The target was an RNase III domain-containing protein from Oscillatoriales.

Target sequence: MFELFASLLITQRMVEWYPVGANRKATTSINMNTIEYLGDNLWGAEILKQYDQEDEDGMREVYMGVQIDCNTRRFLPIVIRRITATGQVIVETTLEGNGFISPIGSEKGILTICDR

Starting minibinder sequence: MITLEELLEKAMSGGGEKLDKKIEKYFKEGKLEEAKEIKKAFKKNYDKLVKKGVERWEVDSFLEAVEDAIDKLEE

The two are predicted to dock like this:
């Protein structure tokens, strides 16, 4: 009984963002609970970039569902969400046909997944 | 000099490695004025890039990286 309750609490609390890169403008984090090895040095991951200031649309955060290719050290954004400071999704875009791109700025730290 | 074509290549293809390398070279060499010129070029062309189909998050990410580099050169 106690172990089941603790397991439920851990499951509910394990959705957390682990910072992997930062600068004065933004912090990029990975959701440690949803990392998935896809084989062939590919990883599925959820990424959250948090900015220090809102833009003119009220955007404060960008969520990305991505694949990270550790062979080339690039990533493929699949879904992008622009999010307000209160968590409201402003727009969601699903990207097709785009190739893998190099992470820049605070995003560079997502490649630490490749060192696991 | 950074051209609109270089900005479009960076933003449209998901590549732009040539521009990335140029920026990294400028930051390594401490060329603050070139870093500021890069920032100005992106800000000036922001709406044109979006109109041509560049995603806002891509331009924002690049501006973040340039602004970080400028901050470090000014410290």
């Amino acid at each position: 009984m106690f172990e089941l309750f603790a397991s439920l609490l851990i499951t509910q609390r394990m959705v957390e963002w682990y910072p992997v890169g930062a600068n004065r403008k933004a912090t990029t984090s990975i959701n440690m609970n949803t990392i998935e090895y896809l084989g062939d040095n590919l990883w599925g991951a959820e990424i959250l970039k948090q900015y220090d200031q809102e833009d003119e649309d009220g955007m404060r955060e960008v969520y990305m569902g991505v694949q990270i290719d550790c062979n080339t050290r690039r990533f493929l954004p699949i879904v992008i969400r622009r999010i307000t400071a209160t968590g409201q999704v402003i727009v969601e875009t699903t990207l097709e046909g785009n190739g893998f791109i190099s992470p820049i700025g605070s995003e560079k730290g997502i490649l630490t997944i490749c060192d696991r | 000099m950074i051209t609109l074509e270089e900005l479009l290549e960076k933003a449209m293809s998901g590549g732009g490695e040539k521009l990335d390398k140029k920026i990294e070279k400028y930051f390594k060499e401490g060329k603050l004025e070139e870093a500021k010129e890069i920032k100005k070029a992106f800000k000036k062309n922001y709406d044109k890039l979006v109109k041509k189909g560049v995603e806002r998050w891509e331009v924002d990410s690049f501006l973040e990286a340039v602004e970080d580099a400028i901050d470090k050169l000014e410290e």

All structures and binding outcomes described here were computed, and none was measured experimentally.

## Step 1

With p.Asp60Phe/p.Glu64Asp/p.Ala65Leu in the binder, the modelled complex seemed more loosely bound, so the starting design remained the running best. In helix 4, Asp60 had formed a salt bridge with target Arg82, Glu64 had paired with target Lys49, and Ala65 had grazed target Gly105. The variant could not be placed reliably, possibly because one acidic side chain was removed and the other shortened.

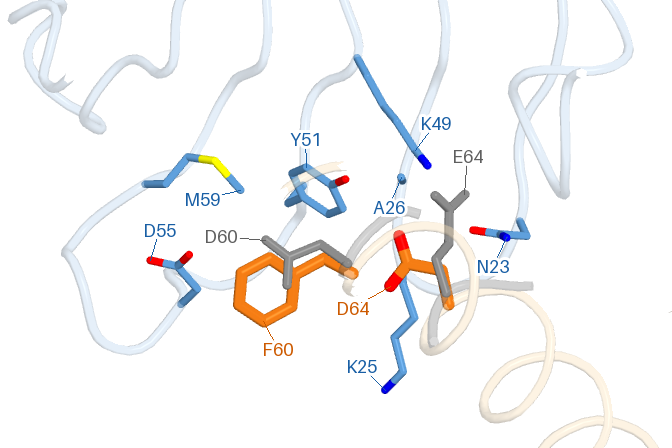
Substitutions p.Asp60Phe/p.Glu64Asp (old side chains gray, new orange) are shown with target Asn23, Lys49 and Asp55 (blue). Dashes in these pictures mark polar contacts in a single prediction; the text follows the consensus of the predictions, so the two can differ.

## Step 2

Versus the running best, p.Trp57Ser/p.Glu64Thr was predicted to bind worse and was discarded. Binder Trp57 had covered a hydrophobic patch of target Met64, Pro77, Ile80 and Ile101. No dependable arrangement emerged; serine probably left that patch exposed, and threonine lacked glutamate's charge and reach.

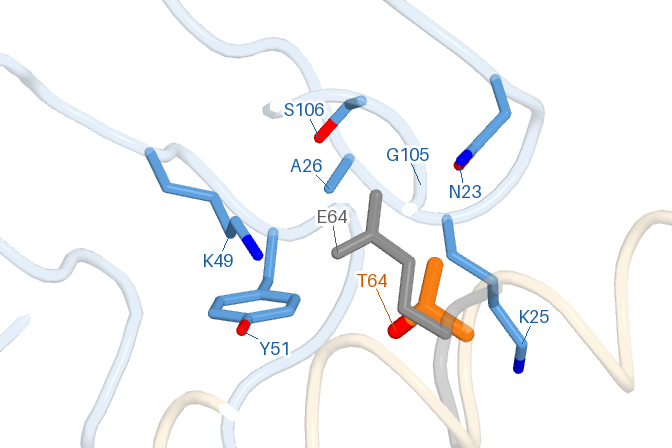
Substitution p.Glu64Thr is overlaid on the earlier pose with target Asn23, Lys49 and Ser106.

## Step 3

In the p.Glu17Leu/p.Phe62Tyr variant, the predicted interaction with the target was about preserved, and neither substitution was adopted. Binder Leu17 brushed target Ser102, as glutamate had, and also target Ile104. Tyr62 rested against that isoleucine like the original phenylalanine, suggesting that either aromatic ring served. Binder Asp68 gained a hydrogen bond to the target Arg24 backbone without evident net benefit.

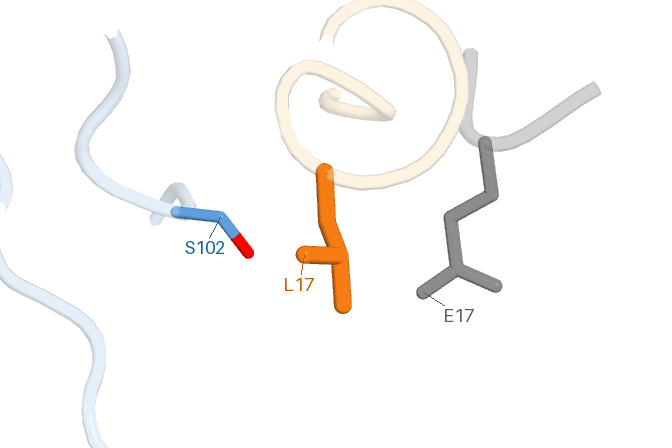
Substitution p.Glu17Leu is shown with target Ser102, the old binder overlaid on the new pose.

## Step 4

With p.Glu64Trp/p.Asp68Tyr/p.Asp71Ser, the computed complex seemed looser, and the set was dropped. Binder Glu64 had hydrogen-bonded to target Asn23 and Ser106, while Asp68 and Asp71 had touched target Asn23 and Arg24, respectively. The new contacts were uncertain, but losing three carboxylates plausibly made a poorer match to this basic surface.

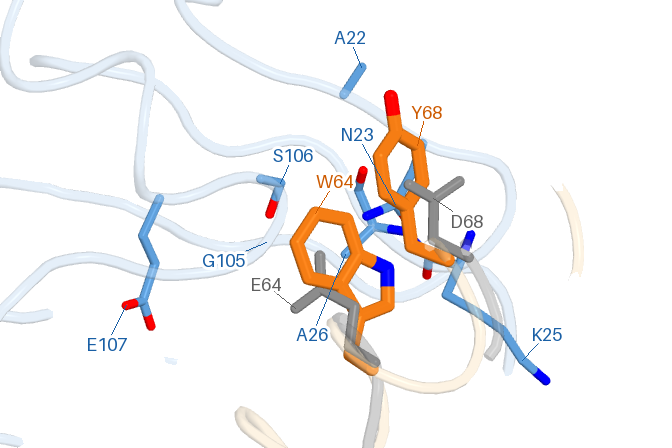
Substitutions p.Glu64Trp/p.Asp68Tyr are overlaid on the earlier pose with target Asn23, Lys25 and Ser106.

## Step 5

Versus the running best, p.Asp20Phe/p.Trp57Glu was expected to bind worse and was not retained. Binder Asp20, in helix 2, had lain against target Ile104, and Trp57 against the target's hydrophobic patch. The variant had no well-defined placement. A charge facing that patch was probably costly, although the substitutions were not separated.

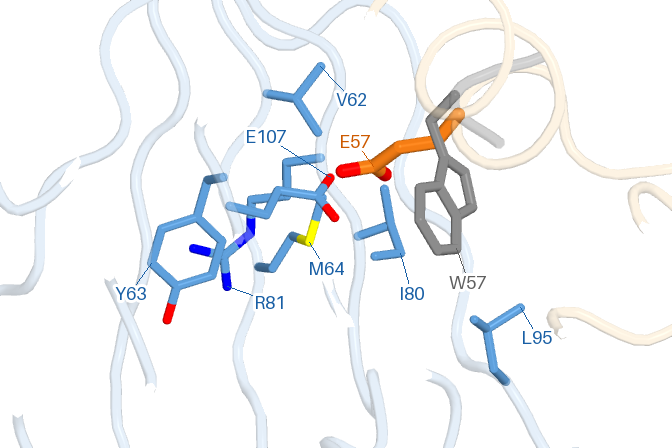
Substitution p.Trp57Glu is overlaid on the earlier pose with target Val62, Met64 and Ile80.

## Step 6

In the p.Gly15Tyr/p.Asp20Ala/p.Glu64Leu variant, the modelled interaction was weakened, and the running best stood. Binder loop residue Gly15 had made no consistent contact, whereas Asp20 had touched target Ile104. The new geometry was unresolved, but leucine could supply neither the salt bridge nor the side-chain hydrogen bonds of binder Glu64, a likely contributor.

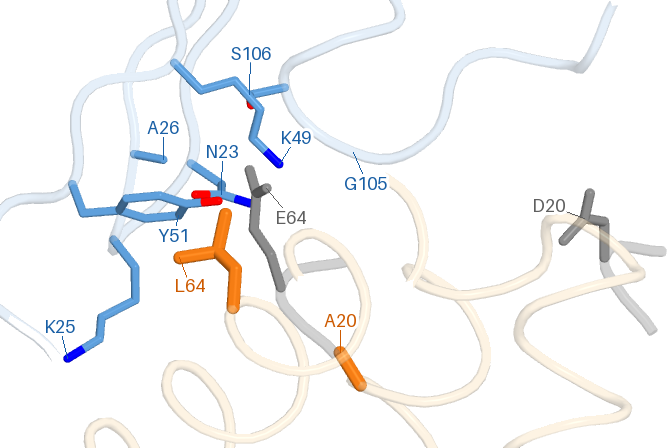
Substitutions p.Asp20Ala/p.Glu64Leu are shown with target Asn23, Lys49 and Ser106.

## Step 7

With p.Gly15Val/p.Glu17Gly/p.Asp68Gln, the predicted complex seemed more loosely bound, and none was kept. Binder Glu17 had only skimmed target Ser102, Asp68 had met target Asn23, and Gly15 had lacked a steady partner. These modest contacts did not explain why the variant found no reliable position.

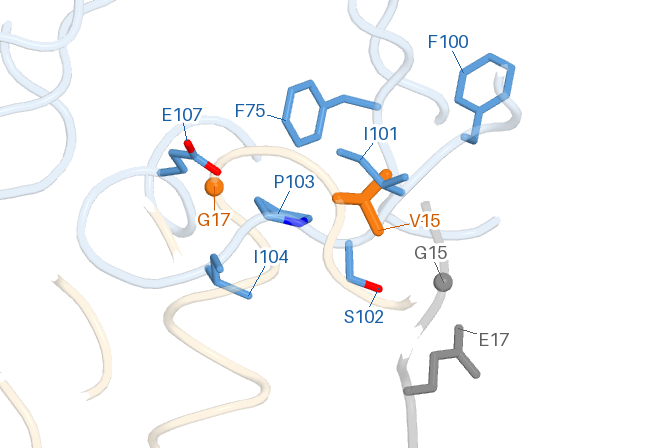
Substitutions p.Gly15Val/p.Glu17Gly are overlaid on the earlier pose with target Ile101, Ser102 and Ile104.

## Step 8

Versus the running best, p.Glu55Asp/p.Ser61Asp/p.Asp68Tyr was predicted to bind worse and was set aside. Binder Ser61 had hydrogen-bonded to target Lys49 and Glu107, while binder Glu55 and Asp68 had contacted target Leu95 and Asn23, respectively. No new contacts could be assigned, although Asp61 may have repelled target Glu107.

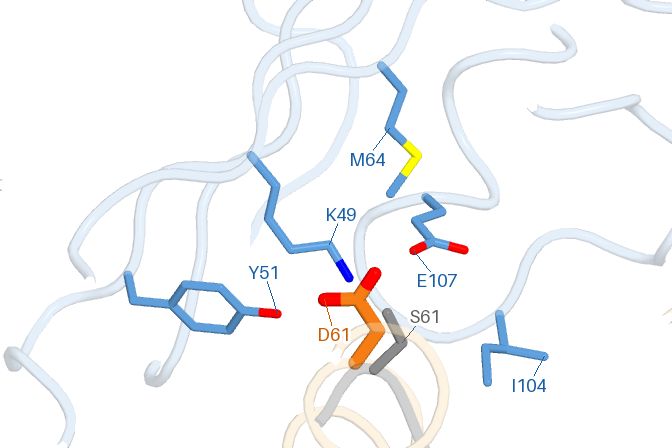
Substitution p.Ser61Asp is overlaid on the earlier pose with target Lys49, Ile104 and Glu107.

## Step 9

In the p.Gly14Ser/p.Trp57Glu variant, the computed interaction was weakened, and the pair was rejected. Binder Gly14 had lightly touched target Arg74, Ile101 and Ser102. As in step 5, replacing Trp57 with glutamate accompanied an uncertain placement, consistent with a preference for a nonpolar side chain there.

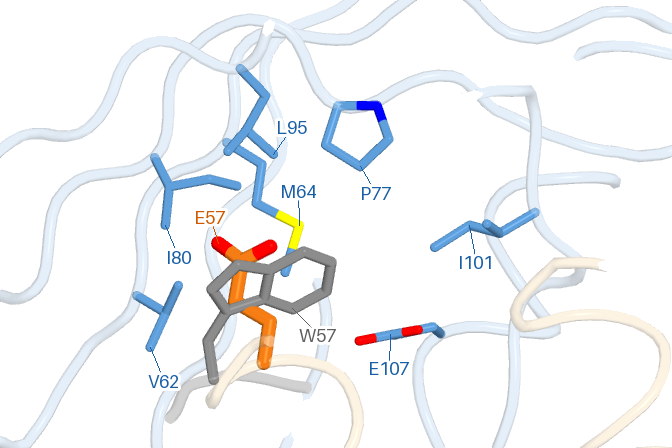
Substitution p.Trp57Glu is overlaid on the earlier pose with target Met64, Pro77, Ile80 and Ile101.

## Step 10

With p.Asp68Gly/p.Asp71Glu, the modelled complex seemed less tightly bound, leaving the running best unchanged. The two aspartates had adjoined target Asn23 and Arg24, and their replacements could not be located with confidence. Glu71 conserved the charge, whereas Gly68 removed a side chain and may have destabilized helix 4.

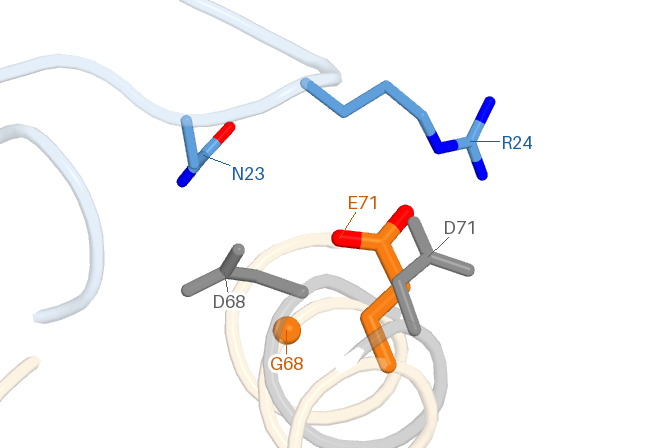
Substitutions p.Asp68Gly/p.Asp71Glu are overlaid on the earlier pose with target Asn23 and Arg24.

## Step 11

Versus the running best, p.Glu17Asp/p.Ser61Phe was computed to bind worse and was dropped. Binder Glu17 had been marginal to the interface, but Ser61 had sat against target Ile104 while bonding to target Lys49 and Glu107. The new arrangement was unclear; phenylalanine lacked the hydroxyl and was probably too bulky.

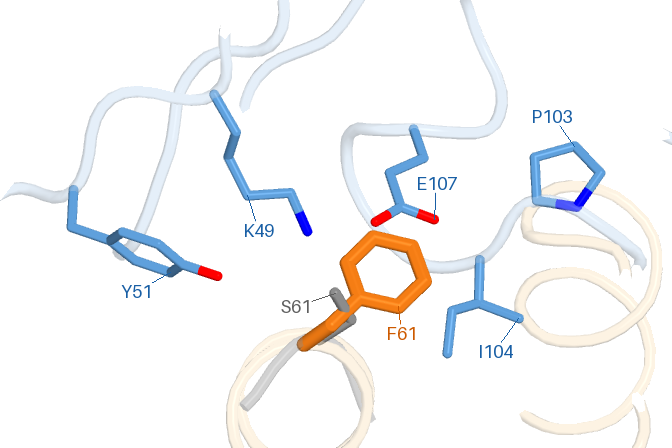
Substitution p.Ser61Phe is overlaid on the earlier pose with target Lys49, Ile104 and Glu107.

## Step 12

In the p.Asp60Val/p.Asp68Ser variant, the predicted interaction was weakened, and both aspartates were retained. Binder Asp60 had paired with target Arg82 while lying near the like-charged target Asp55, and Asp68 had touched target Asn23. No trustworthy placement resulted, suggesting that relief of repulsion did not offset the lost interactions.

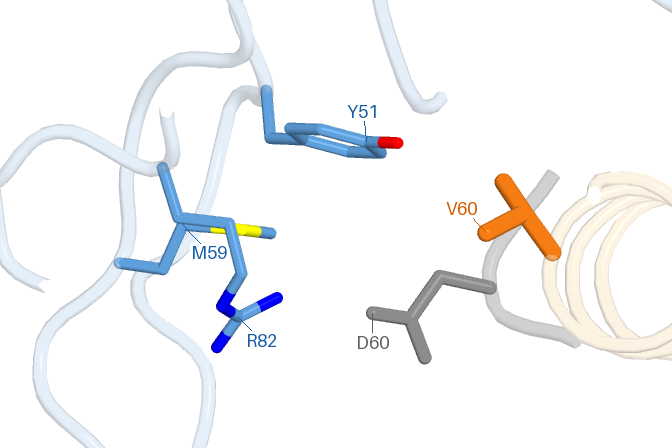
Substitution p.Asp60Val is shown with target Tyr51, Met59 and Arg82.

## Step 13

With p.Gly14Ser/p.Glu17Asp/p.Glu64Asp, the computed complex seemed more loosely bound, and the set was discarded. Binder Gly14 and Glu17 had made only glancing contacts, and the variant's orientation was indeterminate. As in step 1, Asp64 kept the charge but may have been too short to engage target Asn23, Lys49 and Ser106 together.

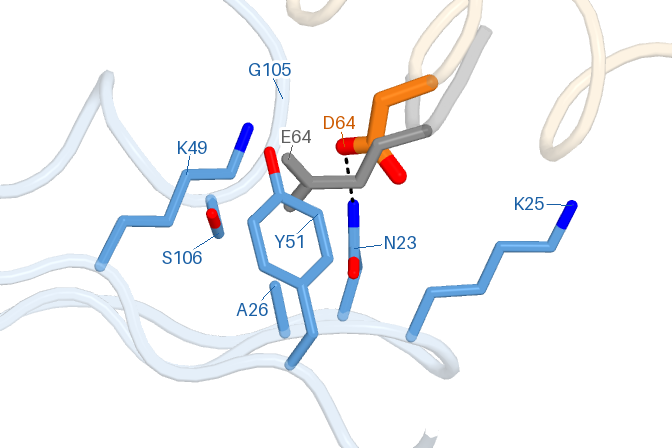
Substitution p.Glu64Asp is shown with target Asn23, Lys49 and Ser106.

## Step 14

Versus the running best, p.Gly14Ile/p.Asp68Asn was expected to bind worse and was not adopted. Binder Gly14 had approached target Ile101, and Asp68 had lain against target Asn23. Without a reliable structure, crowding at the loop and loss of charge near target Arg24 both remained possible causes.

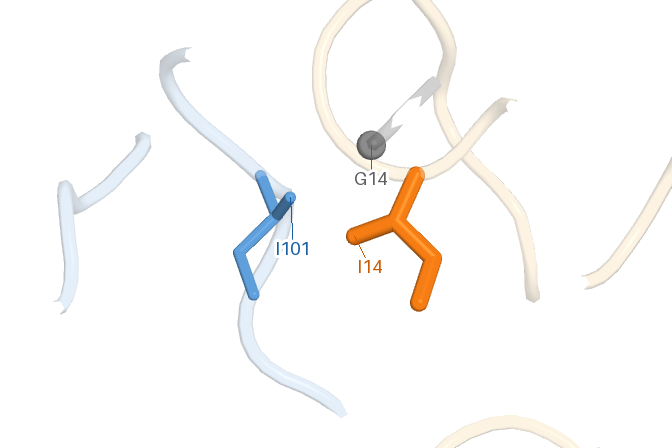
Substitution p.Gly14Ile is shown with target Ile101.

## Step 15

In the p.Asp20His/p.Glu55Pro variant, the predicted interaction was strengthened, and this became the running best. Binder His20 kept the contact with target Ile104, while loop position 55 shifted from target Leu95 to Glu96. Binder Glu17 gained a hydrogen bond to target Ser102. Proline may have stiffened the loop leading into helix 4, but neither substitution was tested alone.

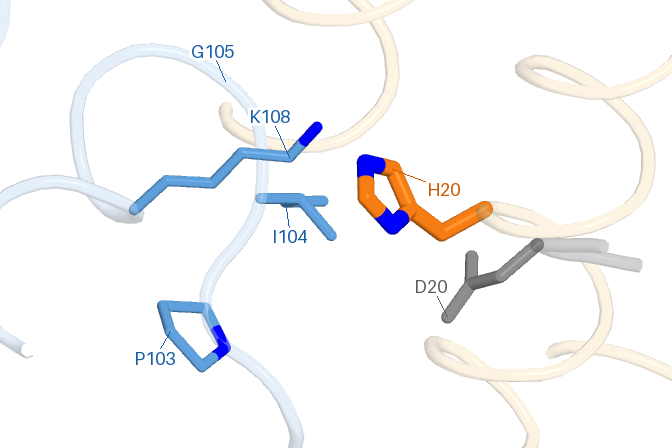
Substitution p.Asp20His is shown with target Ile104 and Lys108.

## Step 16

With p.Glu17Gln/p.Asp60Lys/p.Asp68Asn, the modelled complex seemed far more loosely bound, and all three were rejected. Binder Glu17, Asp60 and Asp68 had engaged target Ser102, Arg82 and Asn23, respectively. The variant could not be positioned dependably; Lys60 probably turned attraction to the arginine into repulsion.

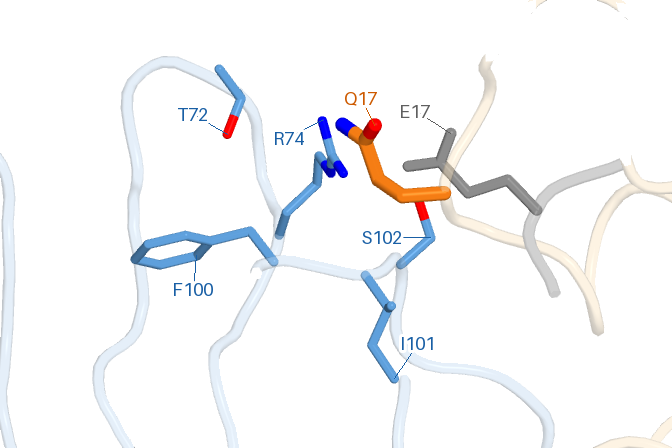
Substitution p.Glu17Gln is overlaid on the earlier pose with target Arg74, Ile101 and Ser102.

## Step 17

Versus the running best, p.His20Asp/p.Glu58Gln was predicted to bind far better and was carried forward. Where His20 had rested on target Ile104, the restored Asp20 formed a salt bridge with target Lys108. Binder Gln58 grazed target Ile101, whereas Glu58 had lacked a consistent partner.

The binder backbone also gained hydrogen bonds, from Gly14 to target Arg74 and Ser102 and from Gly15 to the target Ser102 backbone. Binder Glu17 lost its bond to that serine, and Asp71 lost a salt bridge to target Arg24. Since Asp20 had been present at the start, the advance over that design pointed to Gln58, Pro55 or their combination, perhaps through closer seating of the glycine loop.

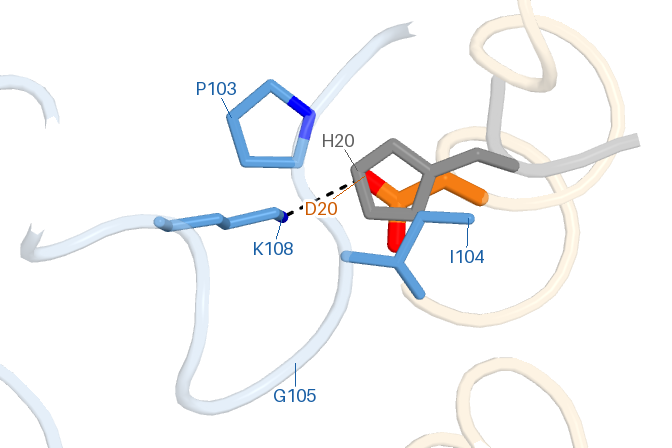
Substitution p.His20Asp is shown with target Ile104 and Lys108.

## Step 18

In the p.Val54Ile/p.Trp57Phe/p.Asp71Glu variant, the computed interaction was strengthened, giving a new running best. Binder Phe57 covered target Met64, Phe75, Pro77, Ile80 and Ile101, as tryptophan had, so a smaller ring apparently sufficed. Binder Glu71 kept a salt bridge with target Lys25 and added contact with target Arg24, plausibly through its greater length.

Neither residue at binder position 54 touched the target consistently, while binder Gln58 settled against target Ile101. No substitution was isolated, although the tolerance of Glu71 here made Gly68 the likelier liability in step 10.

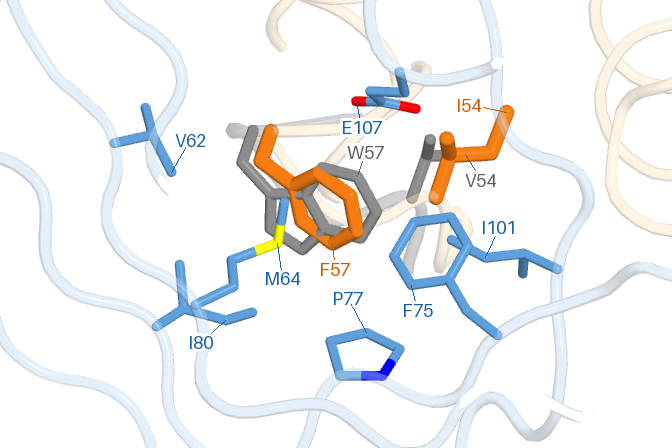
Substitutions p.Val54Ile/p.Trp57Phe are shown with target Met64, Phe75, Pro77, Ile80 and Ile101.

## Step 19

With p.Glu17Tyr/p.Ser61Ile, the predicted complex seemed far more loosely bound, and the pair was discarded. Binder Glu17 had just brushed target Ser102, whereas Ser61 had bonded to target Lys49 and Glu107. No credible placement was obtained. As in step 11, a larger nonpolar residue probably fitted this polar site poorly, although position 17 changed both times.

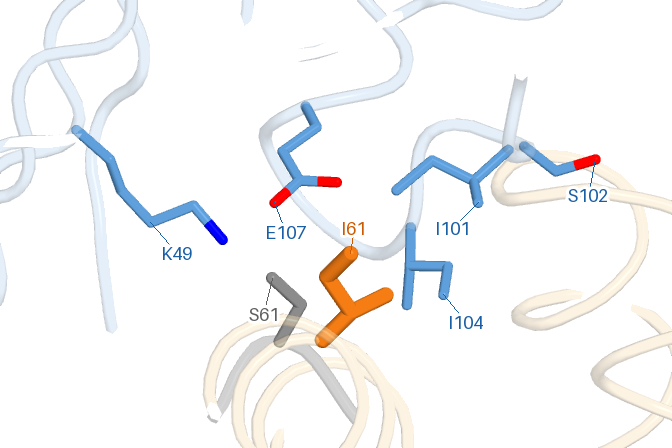
Substitution p.Ser61Ile is overlaid on the earlier pose with target Lys49, Ile104 and Glu107.

## Overall result and target preferences

The best design came from step 18 and was predicted to bind far better than the start. Its net substitutions were p.Val54Ile/p.Glu55Pro/p.Trp57Phe/p.Glu58Gln/p.Asp71Glu, and its interface was modelled with confidence.

Final sequence: MITLEELLEKAMSGGGEKLDKKIEKYFKEGKLEEAKEIKKAFKKNYDKLVKKGIPRFQVDSFLEAVEDAIEKLEE

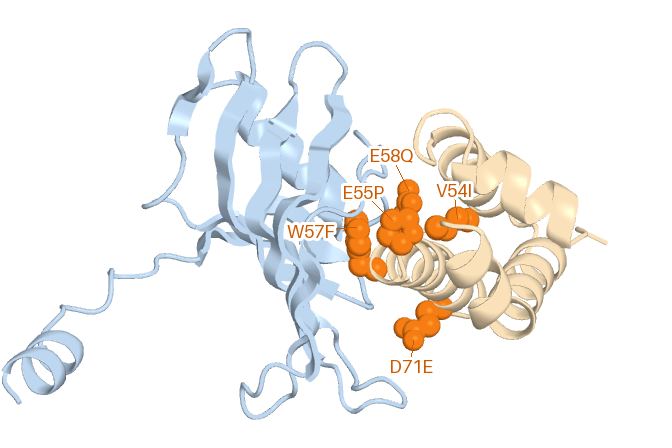
The final complex is shown with the target pale blue, the binder pale orange and side chains differing from the start as orange spheres.

The predictions favored an interface carried by binder helix 4, although every preference was inferred from combined substitutions. It offered an aromatic ring at 57 for the hydrophobic patch, aspartate at 60 for target Arg82, a small hydroxyl side chain at 61 for target Lys49 and Glu107, and an aromatic ring at 62 for target Ile104. Glutamate at 64 reached target Asn23, Lys49 and Ser106, and acidic residues at 68 and 71 suited target Asn23 to Lys25.

Around this core, the favored binder kept glycines at 14 and 15 for backbone hydrogen bonds and Asp20 for target Lys108, alongside Pro55 and neutral Gln58. The predictions disfavored variants with serine or glutamate at 57, a bulky or acidic residue at 61, a shortened or uncharged residue at 64, loss of the acid at 60 or 68, or replacement of either glycine.